Interviewer: The target is an aspartyl-tRNA amidotransferase sequence: MTLSERINNDLKEAMKSKDSFRLSVIRMVKGAMQLAKPNPREELTDDDVITVISKQIKMRNDSIKEFEAAGRSDLVEQNKKEIEILNTYMPKQLSEEELTEIIDKVFEEVKPTSQKDMGLIMKNISPLVKGKADMSLVNKLVKERLG

The starting binder is an antibody Fv: VH: QVQLVQSGAEVKKPGASVKVSCKASGYTLTKYPHSWVRQAPGQGLEWMGVIFSPGNILYAQKLQGRVTMTTDTSTSTAYMELRSLRSDDTAVYYCAREDHPEFDVWGQGTTVTVSS VL: DIQMTQSPSSLSASVGDRVTITCRASEDNIFGASWYQQKPGKAPKLLIYAADNLETGVPSRFSGSGSGTDFTLTISSLQPEDFATYYCQQFVYVATFGQGTKLEIK

Folding the sequences together gives this model.
Amino acid sequence: MTLSERINNDLKEAMKSKDSFRLSVIRMVKGAMQLAKPNPREELTDDDVITVISKQIKMRNDSIKEFEAAGRSDLVEQNKKEIEILNTYMPKQLSEEELTEIIDKVFEEVKPTSQKDMGLIMKNISPLVKGKADMSLVNKLVKERLG
Amino acid sequence: QVQLVQSGAEVKKPGASVKVSCKASGYTLTKYPHSWVRQAPGQGLEWMGVIFSPGNILYAQKLQGRVTMTTDTSTSTAYMELRSLRSDDTAVYYCAREDHPEFDVWGQGTTVTVSS
Amino acid sequence: DIQMTQSPSSLSASVGDRVTITCRASEDNIFGASWYQQKPGKAPKLLIYAADNLETGVPSRFSGSGSGTDFTLTISSLQPEDFATYYCQQFVYVATFGQGTKLEIK
């Protein structure tokens, strides 16, 4: 079962159970998936869907910061619950220790020497951590090692 | 009683913007999504988008970038703003409440005329 | 890419006739089609939801049927107040309306 098929099944289940909150989240994911398609008739790969959902999670984390600053605890709580649903579609997240091991292994293989090698090292790291780690943290850890 | 009451008719020139209001009564606005649907003279119904909550909005692809939907919970009012108006935006604009996700409650409609 | 194809686009009938309007969806609609009636100058009115469920206050001469992608609205014995335009609507993640069927008195 592809990730797209699972999302479609979960949409149907949310409709049947009248779970309006879950339905709204899945409708937003489907809308974002449609916009991400290179051709309206082609299905996205699982990696494409993970990319879409990662962006949806990032948008909500950014919104939480804004809502916290505005004193809107109701919207903070709502966005956290939306992220919980979105995370059910994401691969298991890497611990900082696991991420560090992956980064160190890639550094041993690629042997980058300066900040000029950032693109090369990230090209090798990204496939190993896609959807499993916060890319801001990954960038930070890589930068620290290059510098 | 459950109802949606919309703002009055508007006449606009091309390039202008219009903001239509939709006041809910008899229910809590934030418990339901609200869609906007328009109908050009002699034409069918065209869905424009839906607002679930602040920041959680789906727009029809055709209108992406020109439309903004908002709510004001203190006045129990939904809003739709359409920018960069053209003559083919002349239509009756409806707000509608979604429930499972049928449109069970409709506003009376707001006529927007775009003419030079 | 969500599309609804409604037929016929117009229909002439007499009071007392049985009328059937069809709607084909481009994707499976697990709720089935919804059907709306619209009279000139008025907002649409929900008649049928989830393919075959009659909305409260709608006369029993209206019925819906179908599943998957093919749906019908039937009026068993037309009344004078039934002359209107009828729309089907599908929902997958966004709402999409058919083009409409204008039902006119013969």
């Amino acid at each position: 079962m592809t990730l797209s098929e699972r999302i479609n099944n979960d949409l149907k289940e949310a409709m049947k159970s009248k779970d309006s909150f879950r339905l709204s989240v899945i409708r937003m994911v489907k809308g974002a998936m449609q916009l991400a398609k290179p051709n309206p008739r082609e299905e996205l790969t699982d990696d494409d869907v993970i990319t879409v959902i990662s962006k949806q999670i990032k948008m909500r984390n950014d919104s939480i910061k804004e809502f916290e600053a505005a004193g809107r605890s109701d919207l903070v709580e709502q966005n956290k619950k939306e992220i919980e649903i979105l995370n059910t579609y994401m691969p298991k997240q890497l611990s900082e220790e696991e991420l560090t091991e992956i980064i160190d292994k890639v550094f041993e293989e690629v042997k980058p020497t300066s900040q000029k090698d950032m693109g090369l090292i990230m090209k090798n790291i990204s496939p190993l951590v896609k959807g499993k780690a916060d890319m801001s943290l990954v960038n930070k850890l890589v930068k620290e090692r290059l510098g | 009683q459950v109802q949606l009451v919309q703002s009055g008719a508007e006449v606009k020139k091309p390039g202008a913007s219009v903001k239509v209001s939709c006041k809910a009564s008899g229910y809590t606005l934030t418990k339901y999504p609200h869609s906007w649907v328009r109908q050009a003279p002699g034409q069918g119904l065209e869905w424009m988008g839906v607002i679930f909550s602040p920041g959680n909005i789906l727009y029809a692809q055709k209108l992406q970038g020109r439309v903004t939907m908002t709510t004001d919970t203190s006045t129990s009012t939904a809003y739709m703003e359409l920018r960069s108006l053209r003559s083919d935006d002349t239509a009756v604009y409806y707000c509608a409440r979604e429930d499972h996700p049928e449109f069970d409650v409709w506003g009376q409609g707001t006529t927007v005329t775009v003419s030079s | 890419d969500i599309q609804m194809t409604q037929s016929p686009s117009s229909l002439s009938a007499s009071v007392g006739d049985r009328v059937t309007i069809t709607c084909r969806a481009s994707e499976d609609n697990i709720f089935g089609a919804s059907w709306y009636q619209q009279k000139p100058g008025k907002a649409p009115k929900l008649l049928i939801y989830a393919a075959d469920n009659l909305e409260t206050g709608v006369p029993s001469r209206f019925s819906g049927s179908g599943s998957g992608t093919d749906f019908t609205l039937t009026i068993s014995s037309l009344q004078p107040e039934d002359f209107a335009t009828y729309y089907c609507q599908q929902f997958v993640y966004v709402a999409t309306f058919g083009q409409g069927t204008k039902l006119e008195i013969k």

Where do they meet?

Designer: On a mostly helical surface, where the target's M15, R27 and M28 offer packing and Q78 and E82 offer hydrogen bonds. Every structure and outcome here is computed, not measured. Binder residues are marked heavy or light and numbered sequentially along each chain; unmarked residues are the target's. Each step is compared with the reference, the best design so far.

Interviewer: Explain briefly how heavy L58->R changes binding.

Designer: It erodes predicted binding. This CDR-H2 leucine rests against R27 and M28. Arginine instead touches G31 and hydrogen-bonds to the M28 backbone, while light Y93 loses its backbone bond to R27. The new bond apparently doesn't repay those losses, so leucine stays.

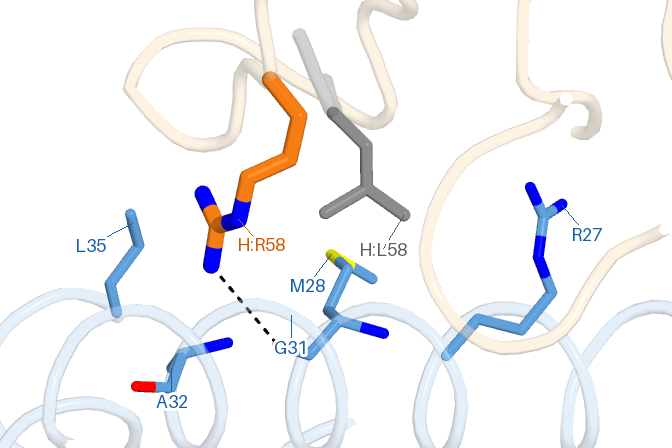
Heavy L58->R near R27, M28 and G31, with the old side chain gray, the new one orange and target residues blue. The close-ups each come from a single predicted structure, whose polar contacts are dashed; the text counts only contacts that most of the models share.

Interviewer: Suppose heavy F52->P + light F31->Y were present. Would this be a poorer binder?

Designer: Yes, predicted to be far poorer. Heavy F52 covers S24, R27 and M28, and light F31, in CDR-L1, meets M15. The variant has no reliable pose, so I can only suspect the loss of the heavy-chain ring.

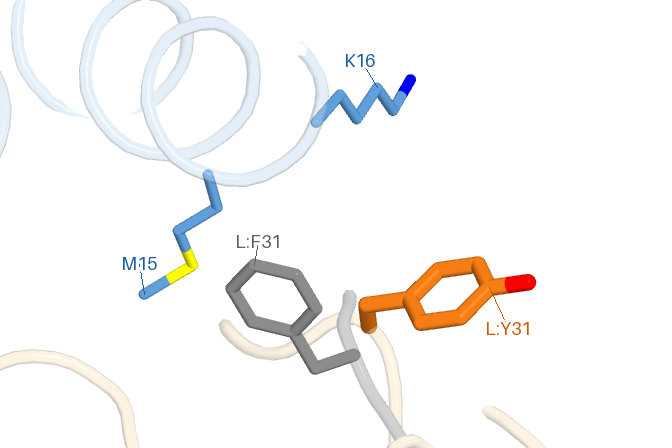
Light F31->Y near M15 and K16, with the variant laid onto the earlier pose.

Interviewer: Does heavy P54->S weaken binding?

Designer: No, predicted binding looks unaffected. Proline leans on L75, whereas serine touches Q78 and hydrogen-bonds to E82. It seems an even trade, and the reference stands.

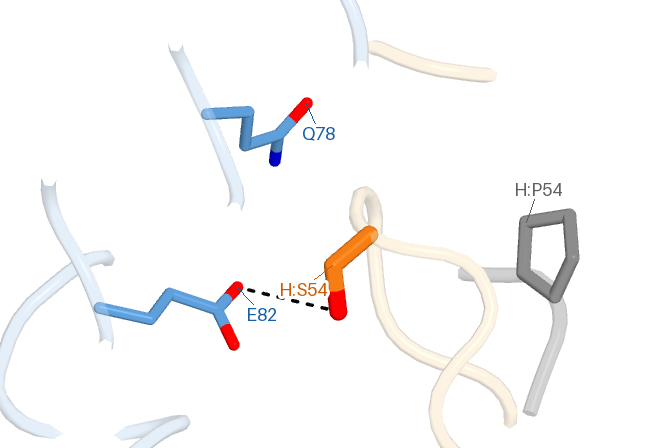
Heavy P54->S near Q78 and E82, with the old binder laid onto the new pose.

Interviewer: Might you tell me whether light F31->L makes a weaker binder?

Designer: Not weaker, just equivalent in the prediction. Leucine still meets M15, so that contact seems not to need a ring. Heavy H100 gains a hydrogen bond to S20, but the reference doesn't change.

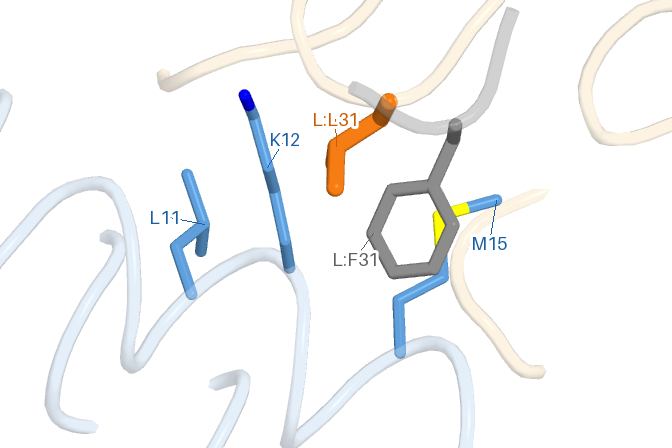
Light F31->L near L11, K12 and M15, with the old binder laid onto the new pose.

Interviewer: How does heavy I57->A + heavy H100->T change binding?

Designer: It boosts predicted binding, and both enter the reference. Heavy I57 only grazes M28, and alanine makes no lasting contact. In CDR-H3, histidine against K18 gives way to threonine against L23, plausibly a better nonpolar match. Heavy Q64 also reaches L35, and heavy L58 shifts from M28 to G31. Neither substitution can be credited alone.

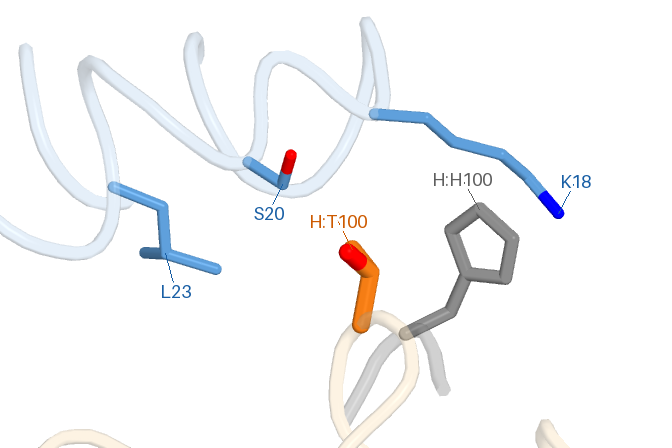
Heavy H100->T near K18, S20 and L23.

Interviewer: With heavy S53->A + light F31->R, would it bind more poorly?

Designer: No, it is predicted to be about as good, and neither is kept. Heavy position 53 only brushes Q78 with either side chain. Arginine's long stem preserves the M15 contact, though its charge sits near the likewise positive K18.

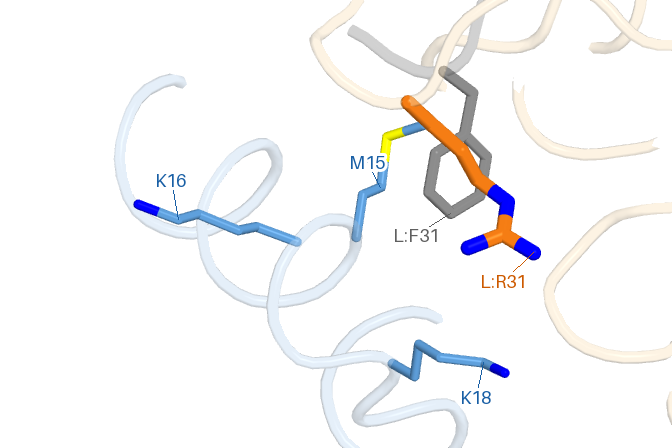
Light F31->R near M15, K16 and K18.

Interviewer: Does heavy E98->D + light I30->M weaken binding?

Designer: Yes, in the prediction it does. The shorter aspartate retains the CDR-H3 salt bridge to R27, while methionine keeps isoleucine's contact with K12 but loses M15. Either a strained bridge or poorer packing could be responsible, and both substitutions are dropped.

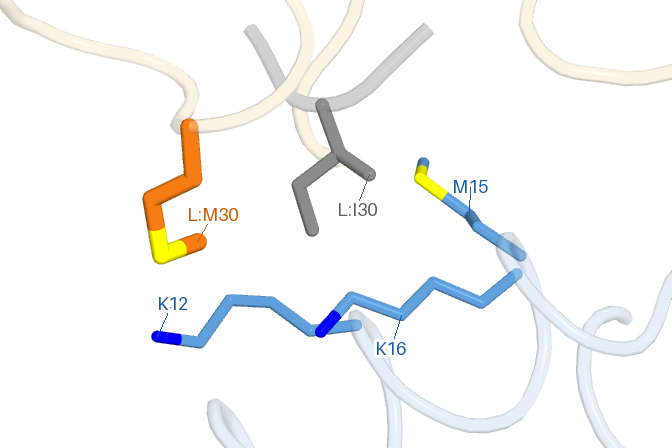
Light I30->M near K12, M15 and K16.

Interviewer: Would heavy P54->S make the current reference a weaker binder?

Designer: Not weaker; predicted to be stronger, in fact, and it is kept. Serine gives up proline's packing against F67 and L75 for a hydrogen bond to E82, and heavy N56 gains one to N79. That extra bond, not gained the earlier time, may explain why the same substitution now helps.

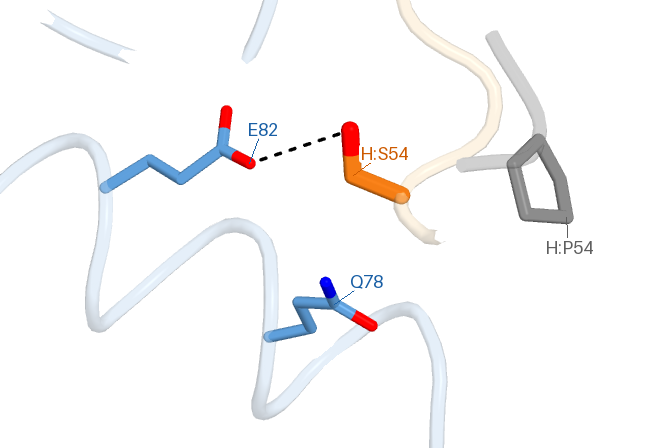
Heavy P54->S near Q78 and E82, with the old binder laid onto the new pose.

Interviewer: Explain what heavy F52->L + light F91->D does to binding.

Designer: It sharply erodes predicted binding. Both original rings lie against R27. Leucine keeps only S24 and M28, and aspartate, in CDR-L3, holds neither R27 nor M15. Heavy N56 also loses its bonds to N79 and E82. Uncovering R27 is a likely cost, and the reference stays.

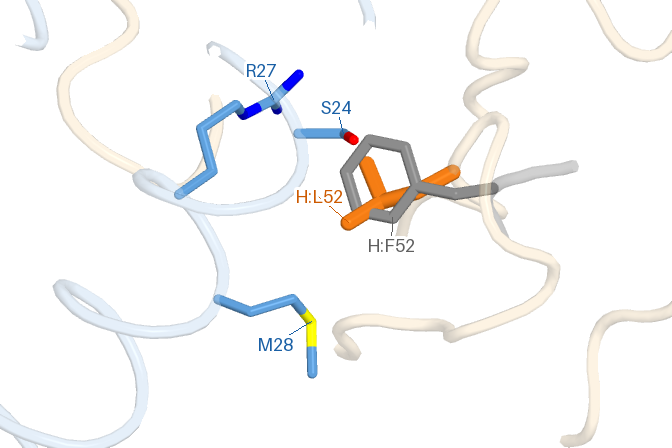
Heavy F52->L near S24, R27 and M28.

Interviewer: Suppose light F31->D were present. A poorer binder?

Designer: Yes, predicted to be poorer, so it is set aside. Aspartate still touches M15, so the contacts alone don't explain it. A short, charged group may simply suit methionine badly, despite the nearby lysines.

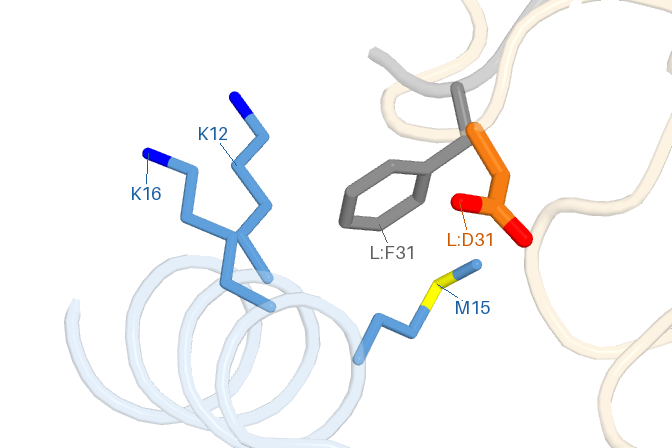
Light F31->D near K12, M15 and K16.

Interviewer: Does heavy F52->Y + heavy N56->M weaken binding?

Designer: Yes, greatly, by prediction. Tyrosine hydrogen-bonds to R27 instead of packing against it, and light Y93 loses its packing there too. Methionine touches S24, M28 and E82 but cannot replace asparagine's bonds to N79 and E82. Either change could be costly, and neither is kept.

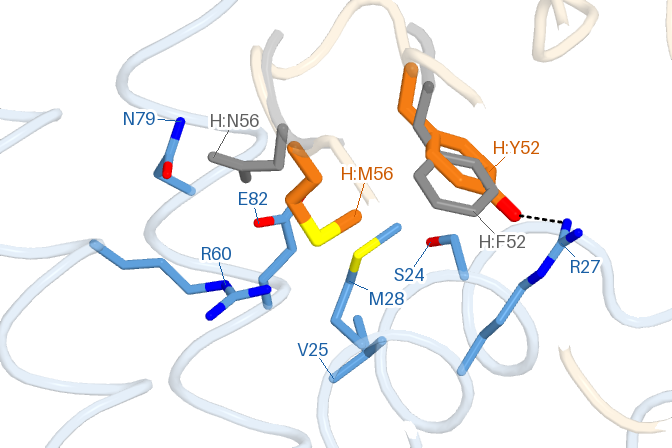
Heavy F52->Y + heavy N56->M near S24, R27, M28, N79 and E82.

Interviewer: I wonder whether heavy D99->P makes a weaker binder.

Designer: Yes, a much weaker one in the model, so aspartate remains. It has no lasting target contact, and proline merely grazes S20. Yet heavy T100 moves from L23 to K18, and heavy S53 loses its bond to Q78. Proline's rigid backbone probably reshapes CDR-H3.

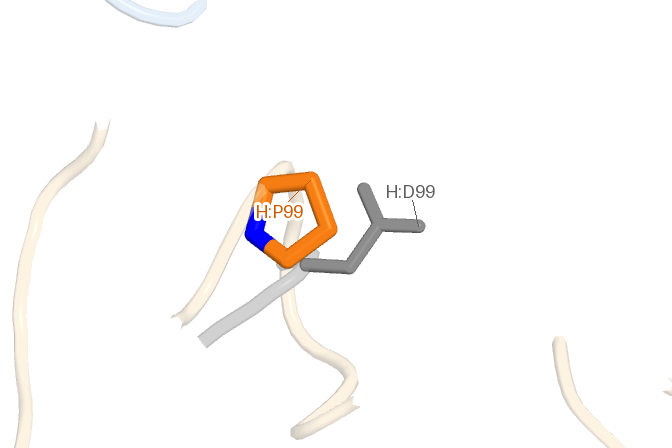
Heavy D99->P, with no target residue close enough to be drawn.

Interviewer: How does heavy S53->T + light F31->D change binding?

Designer: It erodes predicted binding, and the reference holds. Threonine preserves the bond to Q78, but aspartate slips off M15, heavy T100 leaves L23, and heavy N56 loses its bond to E82. That aspartate is unfavorable alone, so threonine need not be at fault.

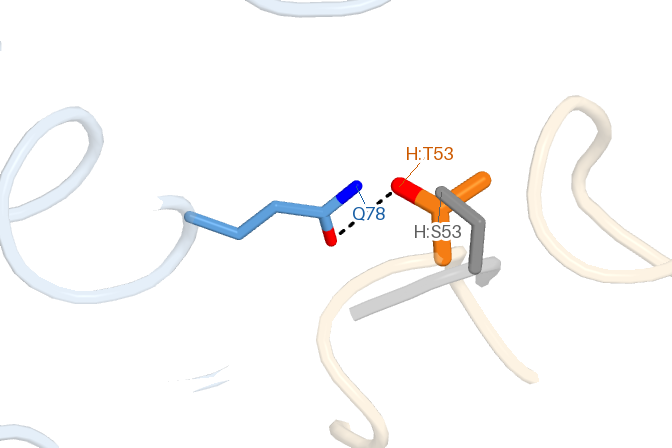
Heavy S53->T near Q78.

Interviewer: Suppose light F31->R + light F91->L were present. Would binding be poorer?

Designer: No, it is predicted to be better, and both join the reference. Arginine lies along M15 and now K18, despite their shared positive charge, and leucine keeps R27 while releasing M15. The earlier pair containing this arginine is neutral, so leucine or the combination may matter, but the contacts don't settle it.

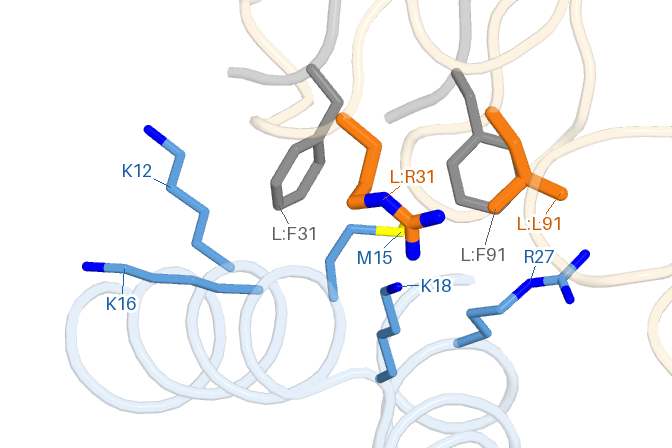
Light F31->R + light F91->L near M15, K18 and R27.

Interviewer: Does light Y93->N weaken binding?

Designer: Yes, predicted binding falls, so tyrosine stays. This CDR-L3 residue lies across R27, K30 and G31, and its backbone hydrogen-bonds to R27. Asparagine keeps all but the G31 contact, perhaps because it is smaller. Heavy S53 also loses its bond to Q78.

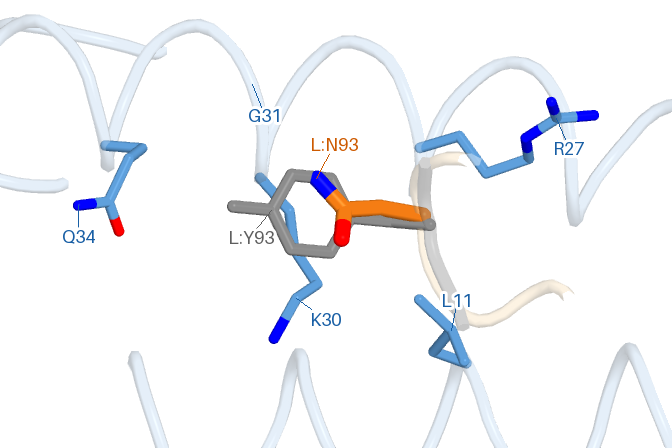
Light Y93->N near R27, K30 and G31.

Interviewer: Could you tell me whether light Y93->R makes a weaker binder?

Designer: Yes, predicted to be far weaker, and it is dropped. The backbone bond survives, but packing shrinks to K30, and heavy Q61 leaves L35. A positive charge beside R27 and K30 may add to the cost.

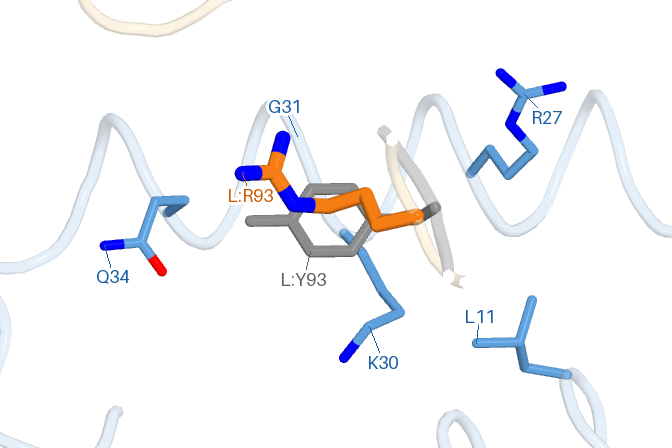
Light Y93->R near R27, K30 and G31.

Interviewer: And how does light Y93->D change binding?

Designer: It severely erodes predicted binding, so the reference is unchanged. Aspartate keeps the backbone bond and touches R27 and K30, but G31 is lost, as is heavy Q61's contact with L35. Since both charges fare badly and all three replacements miss G31, I infer that tyrosine's broad ring is what counts.

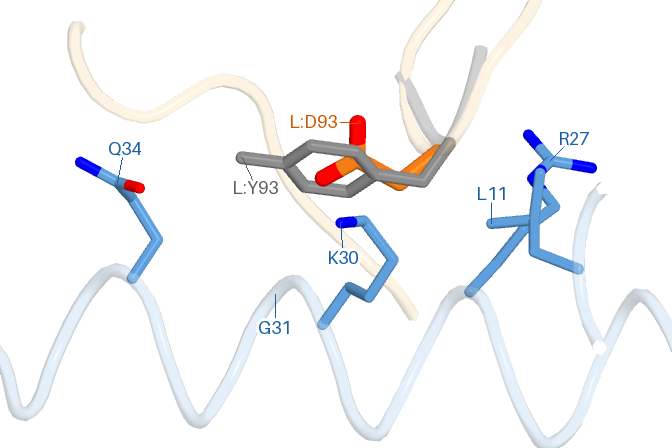
Light Y93->D near R27, K30 and G31.

Interviewer: Which design comes out best overall?

Designer: The one carrying heavy P54->S + heavy I57->A + heavy H100->T + light F31->R + light F91->L. It is predicted to bind far better than the start, with a confidently modelled interface.

Its sequence is: VH: QVQLVQSGAEVKKPGASVKVSCKASGYTLTKYPHSWVRQAPGQGLEWMGVIFSSGNALYAQKLQGRVTMTTDTSTSTAYMELRSLRSDDTAVYYCAREDTPEFDVWGQGTTVTVSS VL: DIQMTQSPSSLSASVGDRVTITCRASEDNIRGASWYQQKPGKAPKLLIYAADNLETGVPSRFSGSGSGTDFTLTISSLQPEDFATYYCQQLVYVATFGQGTKLEIK

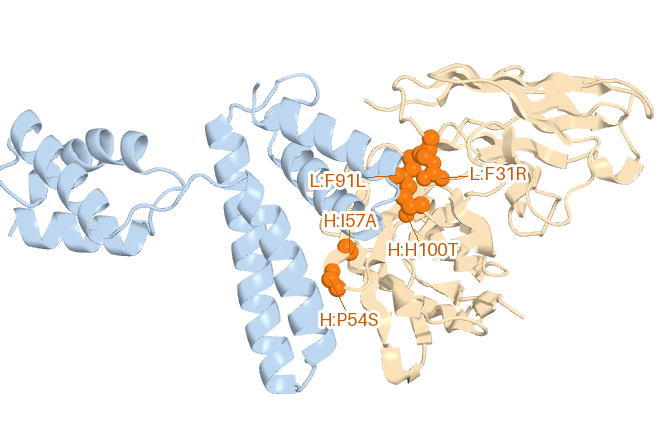
The final complex, with the target pale blue, the binder pale orange and side chains that differ from the start as orange spheres.

Interviewer: What does this target want from a binder?

Designer: The predictions favor surrounding R27 with packing from heavy F52, heavy L58, light L91 and light Y93, plus a salt bridge from heavy E98. Toward Q78, N79 and E82, they favor small hydrogen-bonding side chains: heavy S53, heavy S54 and heavy N56. At M15, light position 31 accepts phenylalanine, leucine or arginine, all with substantial nonpolar surface. Heavy T100 against L23 and light L91 belong to favorable pairs, though neither is isolated.

They disfavor aspartate at light 31, arginine at heavy 58, proline at heavy 99, and polar or charged replacements for light Y93. Every variant replacing heavy F52 also fares badly, though always with a second substitution. Although the site is rich in lysine and arginine, the predictions favor close packing and well-placed hydrogen bonds over simply adding negative charge.